# Tuning a nanobody against an AA1-like domain

The target is an AA1-like domain-containing protein from Hyphomicrobiales, possibly one domain of a longer chain.

Target sequence: MKLIASLLASTPLAAMPSLSVHAECRFSPFSFFPDRNDSVRVEVATDTNSFCDNSFREGPGYKFTKISVVSAPPHGIIATLGPMHYAYHALPNFKGTDQYTLKACAVVQGRHGCSTLTYVVTVQ

Starting nanobody: QVQLQESGGGLVQAGGSLRLSCAASGRTSGLLAMGWFRQAPGKEREFVATITWLFPGTYYTDSVKGRFTISRDNAKNTVYLQMNSLKPDDTAVYYCAADDYNAFNLYDDEDFSYWGQGTQVTVSS

The site centres on the target's G76 to T80 strand, with F51, L81 and H89 nearby. The nanobody's CDR3 pairs with that strand through backbone hydrogen bonds, while CDR2 lies against F51 and H89. Numbering is sequential along each chain, rather than by an antibody scheme.

All structures and binding changes here are computed, not measured. Each design makes replacements in the best nanobody so far, called the parent, and is compared with it.

## Design 1: W53L

The W53L variant shows essentially unchanged predicted binding. Neither tryptophan nor leucine at this CDR2 position makes steady contact with the target, which probably explains the tolerance. Binder F55 picks up target I77, but the starting nanobody remains the parent.

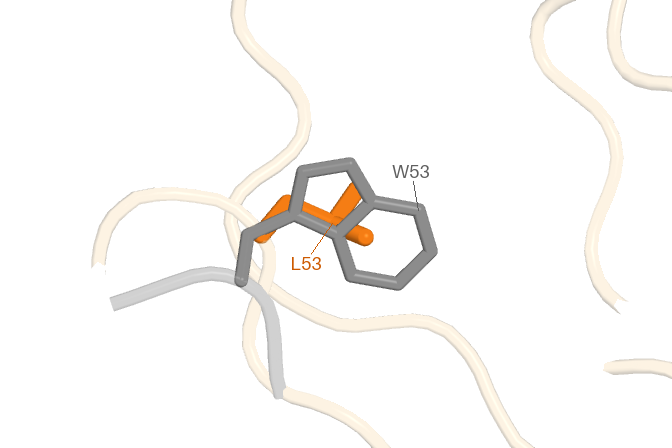
W53L has no target residue close enough to draw; in these close-ups, old side chains are gray, new ones orange and target residues blue. These views use one predicted model apiece and draw its polar contacts as dashes; the text follows the consensus of the predictions, so the two can differ.

## Design 2: Y59F, N102S, F104N

This variant's engagement with the target likely fades, and it has no reliable pose. In the parent, Y59 rests on target L81, N102 hydrogen-bonds to the backbone of target P73 and G76, and F104 covers target I77 and A79. Serine may be too short and asparagine too polar for those CDR3 jobs, though neither is tested alone.

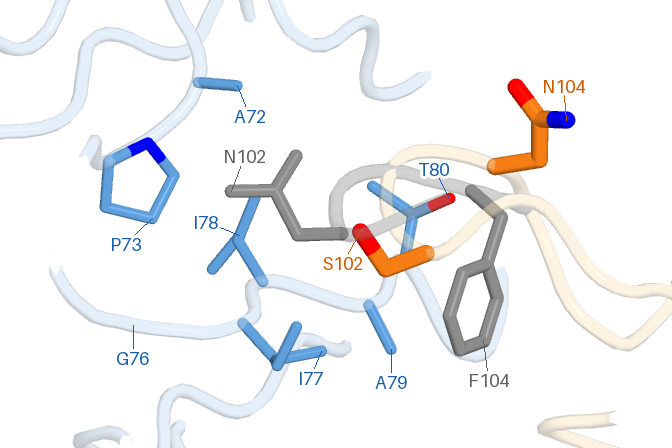
F104N and N102S are shown with target P73 and G76 to T80.

## Design 3: P56G

If you make P56G, predicted binding goes down, and the model cannot place the nanobody with confidence. The CDR2 proline sits against target F51. Glycine removes that side chain and frees the backbone, so the loop may become too floppy.

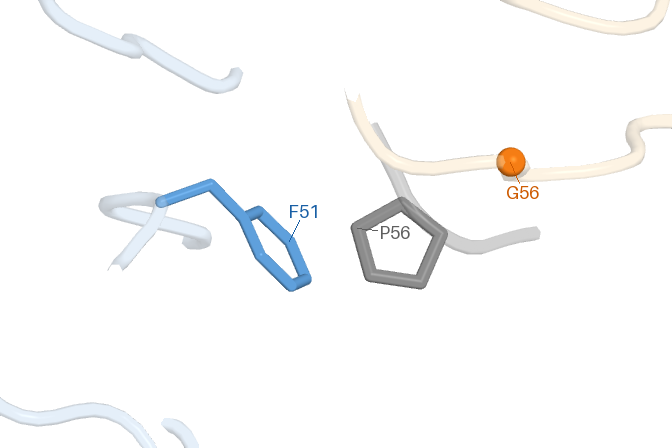
P56G is overlaid on the parent's pose beside target F51.

## Design 4: T52L, W53L, P56D

This variant shows far better predicted binding and becomes the parent. In CDR2, L52 packs against target F51, where threonine had no steady contact, while D56 gives up proline's contact with that ring. Binder F55 gains target I77 and P92, although L54 leaves target I77 and Y107 loses its hydrogen bond to the target L81 backbone.

Leucine against an aromatic ring is a plausible source of the gain. W53L did little alone, but T52L and P56D cannot be separated.

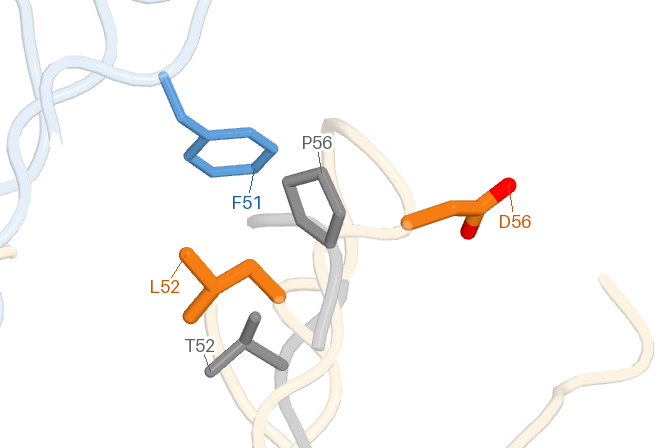
T52L and P56D appear beside target F51.

## Design 5: Y107V

The Y107V variant's engagement with the target likely weakens. Both CDR3 side chains touch target L81, and binder F47 now joins in, so the contacts offer no clear explanation. Valine may simply cover the leucine less fully.

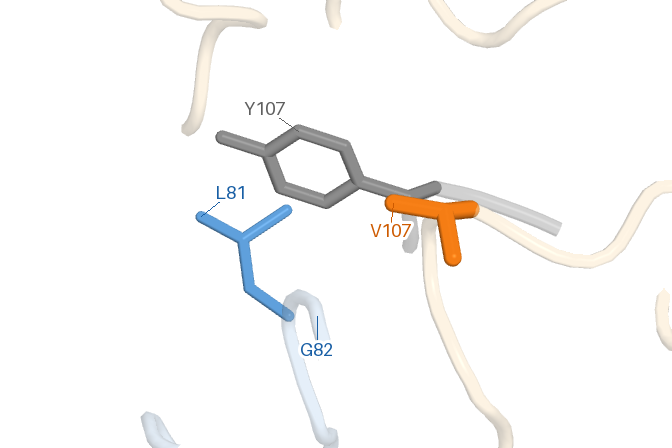
Y107V is shown with target L81 and G82.

## Design 6: L54I, F55W, L106M

If you make these replacements, predicted binding drops. I54 adds target I77, but W55 loses phenylalanine's contacts with target A90, L91 and P92, and M106 loses target A79. Binder F104 also leaves target I77, and N105 leaves target T80. The larger ring may fit poorly, though the losses span CDR2 and CDR3.

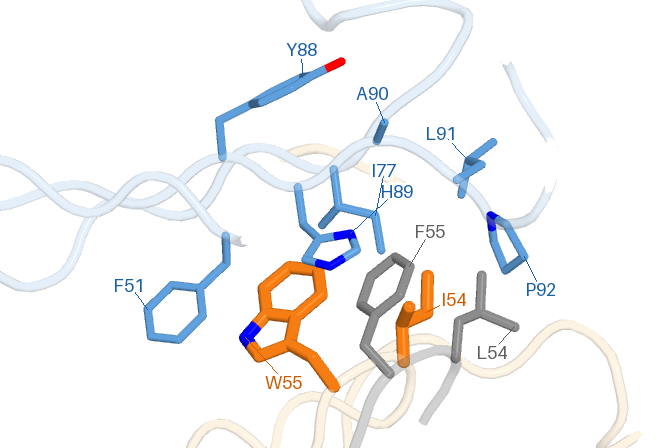
F55W and L54I are shown with target F51, I77 and Y88 to P92.

## Design 7: F55T, G57W

This variant shows much poorer predicted binding. Binder F55 spreads across target F51, I77 and H89 to P92, whereas threonine keeps only H89. W57 packs on target F51, which glycine only grazed, but that apparently cannot make up for stripping a ring from this largely nonpolar patch.

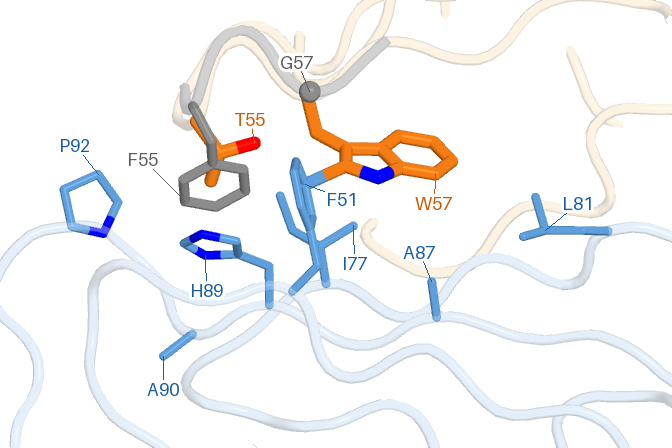
F55T and G57W appear with target F51, I77, H89, A90 and P92.

## Design 8: Y59I

The Y59I variant's engagement with the target likely declines. The CDR2 tyrosine lies against target L81, which isoleucine hardly reaches. Binder F55 also loses target P92, and N105 its packing on target T80. Reach seems to matter here, beyond being hydrophobic.

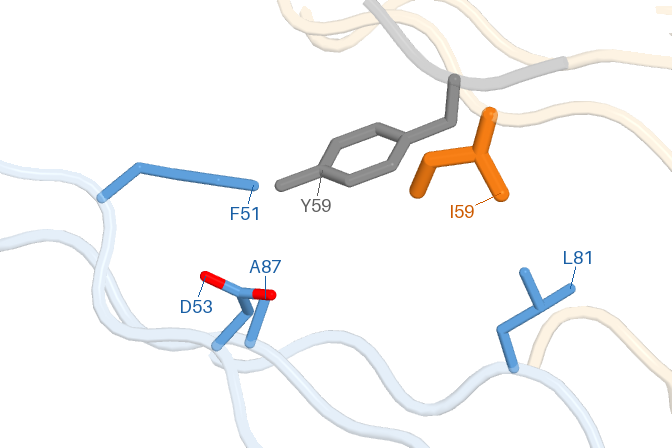
Y59I is shown with target F51, D53, L81 and A87.

## Design 9: G57R

If you make G57R, predicted binding goes up, and this becomes the parent. Where the CDR2 glycine only brushed target F51, arginine packs against it and forms a salt bridge with target D53. A long aliphatic stem with a positive tip suits an aromatic ring beside an acid, apparently outweighing the lost hydrogen bond between binder N105 and target T80.

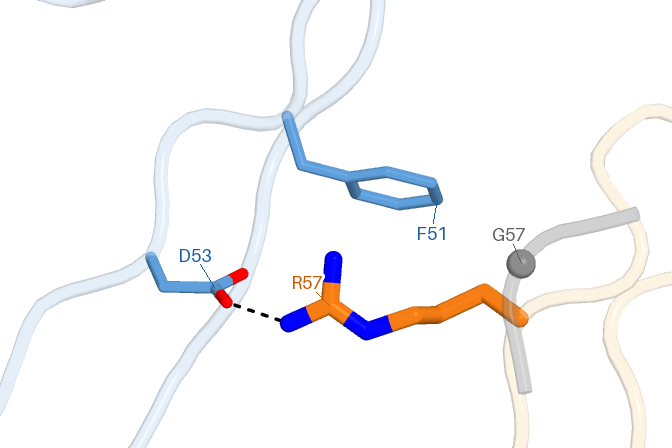
G57R is shown with target F51 and D53.

## Design 10: L52I, F104Y, L106F

This variant shows far poorer predicted binding, which the contacts do not explain. I52 still touches target F51, Y104 and F106 keep their packing and backbone pairing along the target strand, and Y104 even adds a hydrogen bond to target T80. Altered shape or extra bulk may strain the fit.

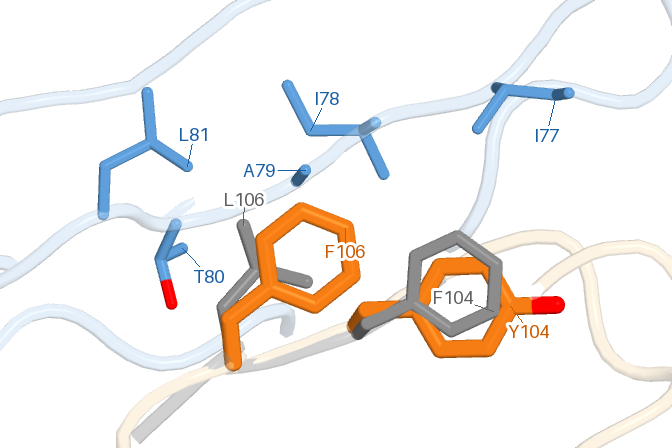
F104Y and L106F lie along target I77 to L81.

## Design 11: N102K, A103W, L106F

This variant's engagement with the target likely falls sharply, with no dependable pose. In the parent's CDR3, N102 bonds to the target backbone, A103 tucks against target V69, and L106 covers target A79 and L81. Lysine lacks asparagine's amide, and the larger rings may crowd the paired strands.

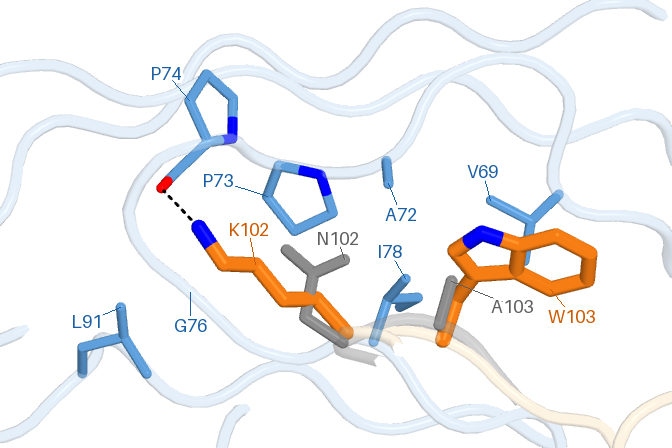
N102K and A103W appear with target V69, A72, P73, G76 and I78.

## Design 12: L52T, A103T, L106A

If you make these replacements, predicted binding goes far down and the pose becomes uncertain. L52T and L106A remove hydrophobic bulk that met target F51, A79 and L81, while A103T puts a branched, polar group by target V69. Any of them could contribute.

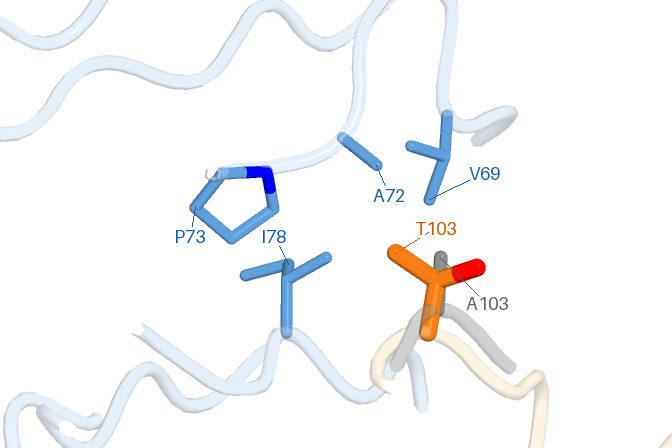
A103T is shown with target V69, A72, P73 and I78.

## Design 13: L32K, R57S, N105D

This variant shows poorer predicted binding. In CDR1, K32 still touches target I77. S57 keeps target F51 but loses the salt bridge to target D53, a likely cost given design 9. D105, like asparagine, only skims the target near T80. Binder L54 also loses target P92, and F104 loses target A79.

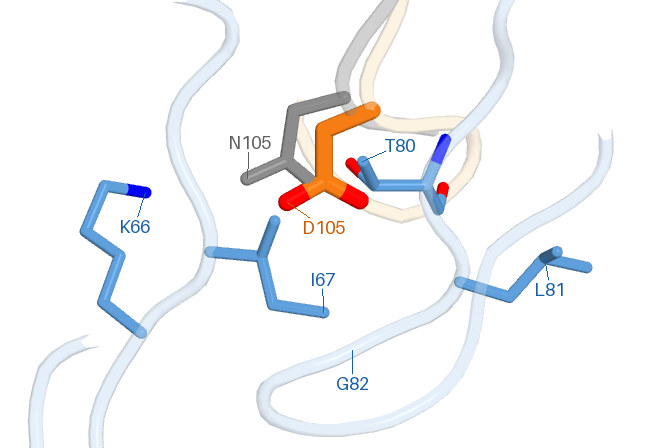
N105D is shown with target K66, I67 and T80 to G82.

## Design 14: L32Y, L106V

This variant's engagement with the target likely intensifies, making it the parent. Y32 takes over leucine's contact with target I77. V106 lets go of target A79 but keeps target L81 and the backbone pairing with T80, while binder F104 leaves target I77.

The contacts alone do not explain the gain. Tyrosine may cover the target isoleucine better, or valine's preference for strands may steady CDR3.

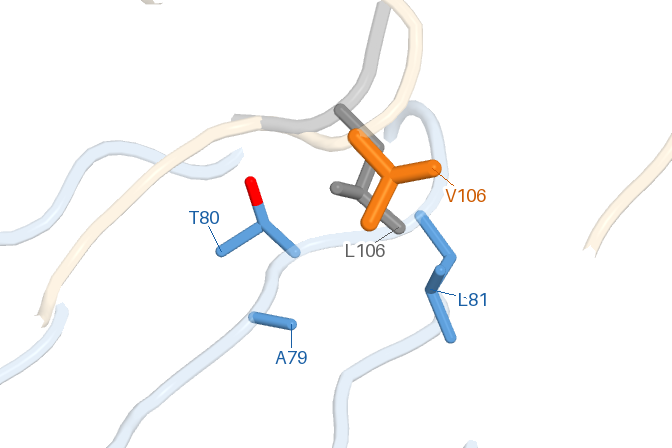
L106V is shown with target A79, T80 and L81.

## Design 15: R57M, F104N, V106H

If you make these replacements, predicted binding plunges, and no convincing pose emerges. Methionine cannot form the salt bridge to target D53, while N104 and H106 bring polar groups to side chains that met target A79 and L81. Their separate costs are unknown.

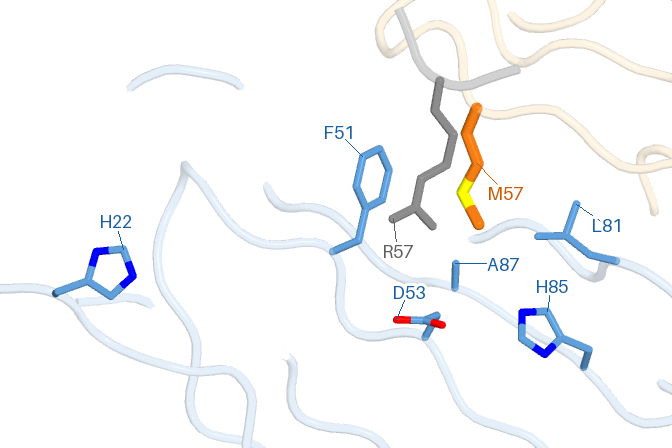
R57M appears with target F51, D53 and neighbouring residues.

## Design 16: Y32L, L54M, A103V

This variant shows much poorer predicted binding. L32 barely reaches target I77, where tyrosine packed, although M54 sits more firmly on target P92. V103 adds target I78 to alanine's contacts with V69 and A72. That extra contact may reflect crowding beside the paired backbones, but the cause is not isolated.

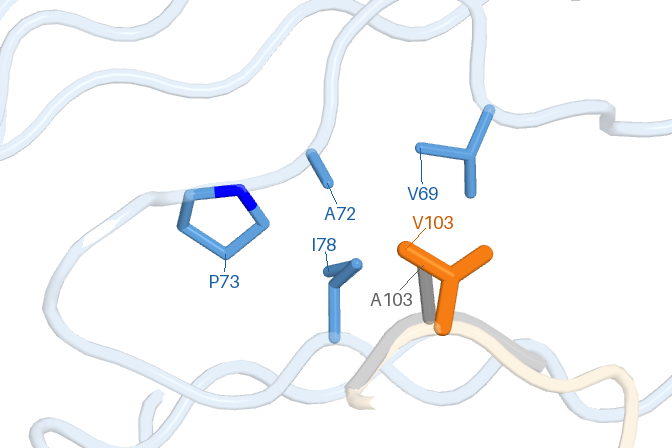
A103V is shown with target V69, A72, P73 and I78.

## Design 17: N105D, F112Y, S113D

This variant's engagement with the target likely strengthens, and it replaces the parent. D105 only grazes target T80 to G82, much as asparagine did. CDR3 positions 112 and 113 have no steady target contact before or after, and binder F104 loses target A79. The contacts leave the gain unexplained; loop shape or charge may contribute.

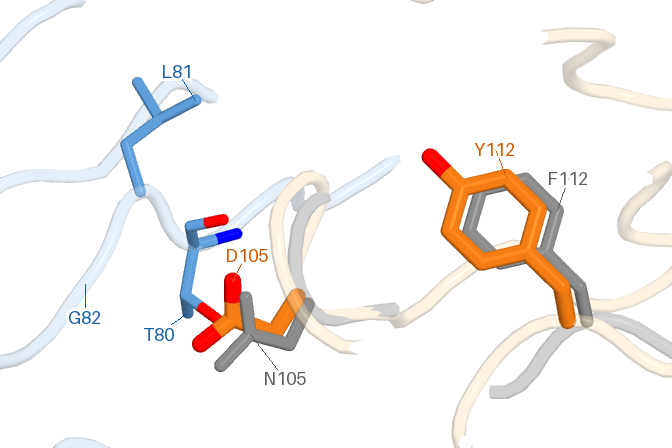
N105D and F112Y are shown with target T80, L81 and G82.

## What this target wants from a binder

Design 17 is the best overall, with a confidently modelled interface and far better predicted binding than the start. It carries L32Y, T52L, W53L, P56D, G57R, N105D, L106V, F112Y and S113D.

Final nanobody: QVQLQESGGGLVQAGGSLRLSCAASGRTSGLYAMGWFRQAPGKEREFVATILLLFDRTYYTDSVKGRFTISRDNAKNTVYLQMNSLKPDDTAVYYCAADDYNAFDVYDDEDYDYWGQGTQVTVSS

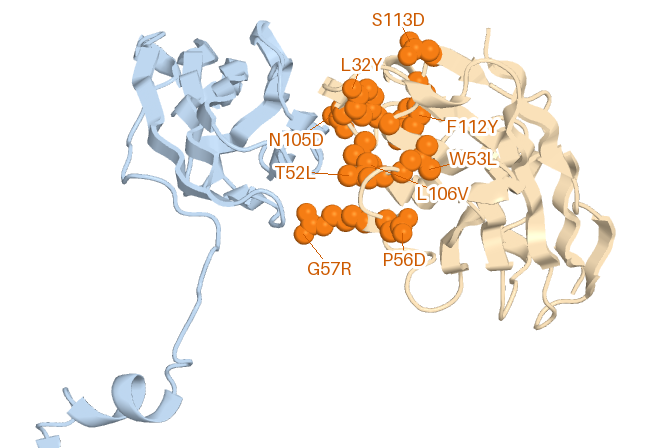
The final complex shows the target in pale blue, the nanobody in pale orange and side chains that differ from the start as orange spheres.

The predictions favor a CDR3 whose backbone pairs with target I78 and T80. Along it, they favor N102 for hydrogen bonds to the target backbone, a small A103 against target V69 and A72, phenylalanine at 104, and a compact aliphatic residue at 106.

Around that strand, they favor hydrophobic cover: binder L52 and F55 on target F51, with F55 extending to H89 and P92, Y32 on target I77, and Y59 and Y107 on target L81. Binder R57 adds a charge partner for target D53. Single replacements support the choices at 57, 59 and 107, while the others rest on combined changes.

The predictions argue against glycine at binder position 56, shorter branched residues at 59 or 107, and giving up the salt bridge. More tentatively, avoid replacing F55, enlarging A103, or putting polar or bulkier side chains at 104 and 106.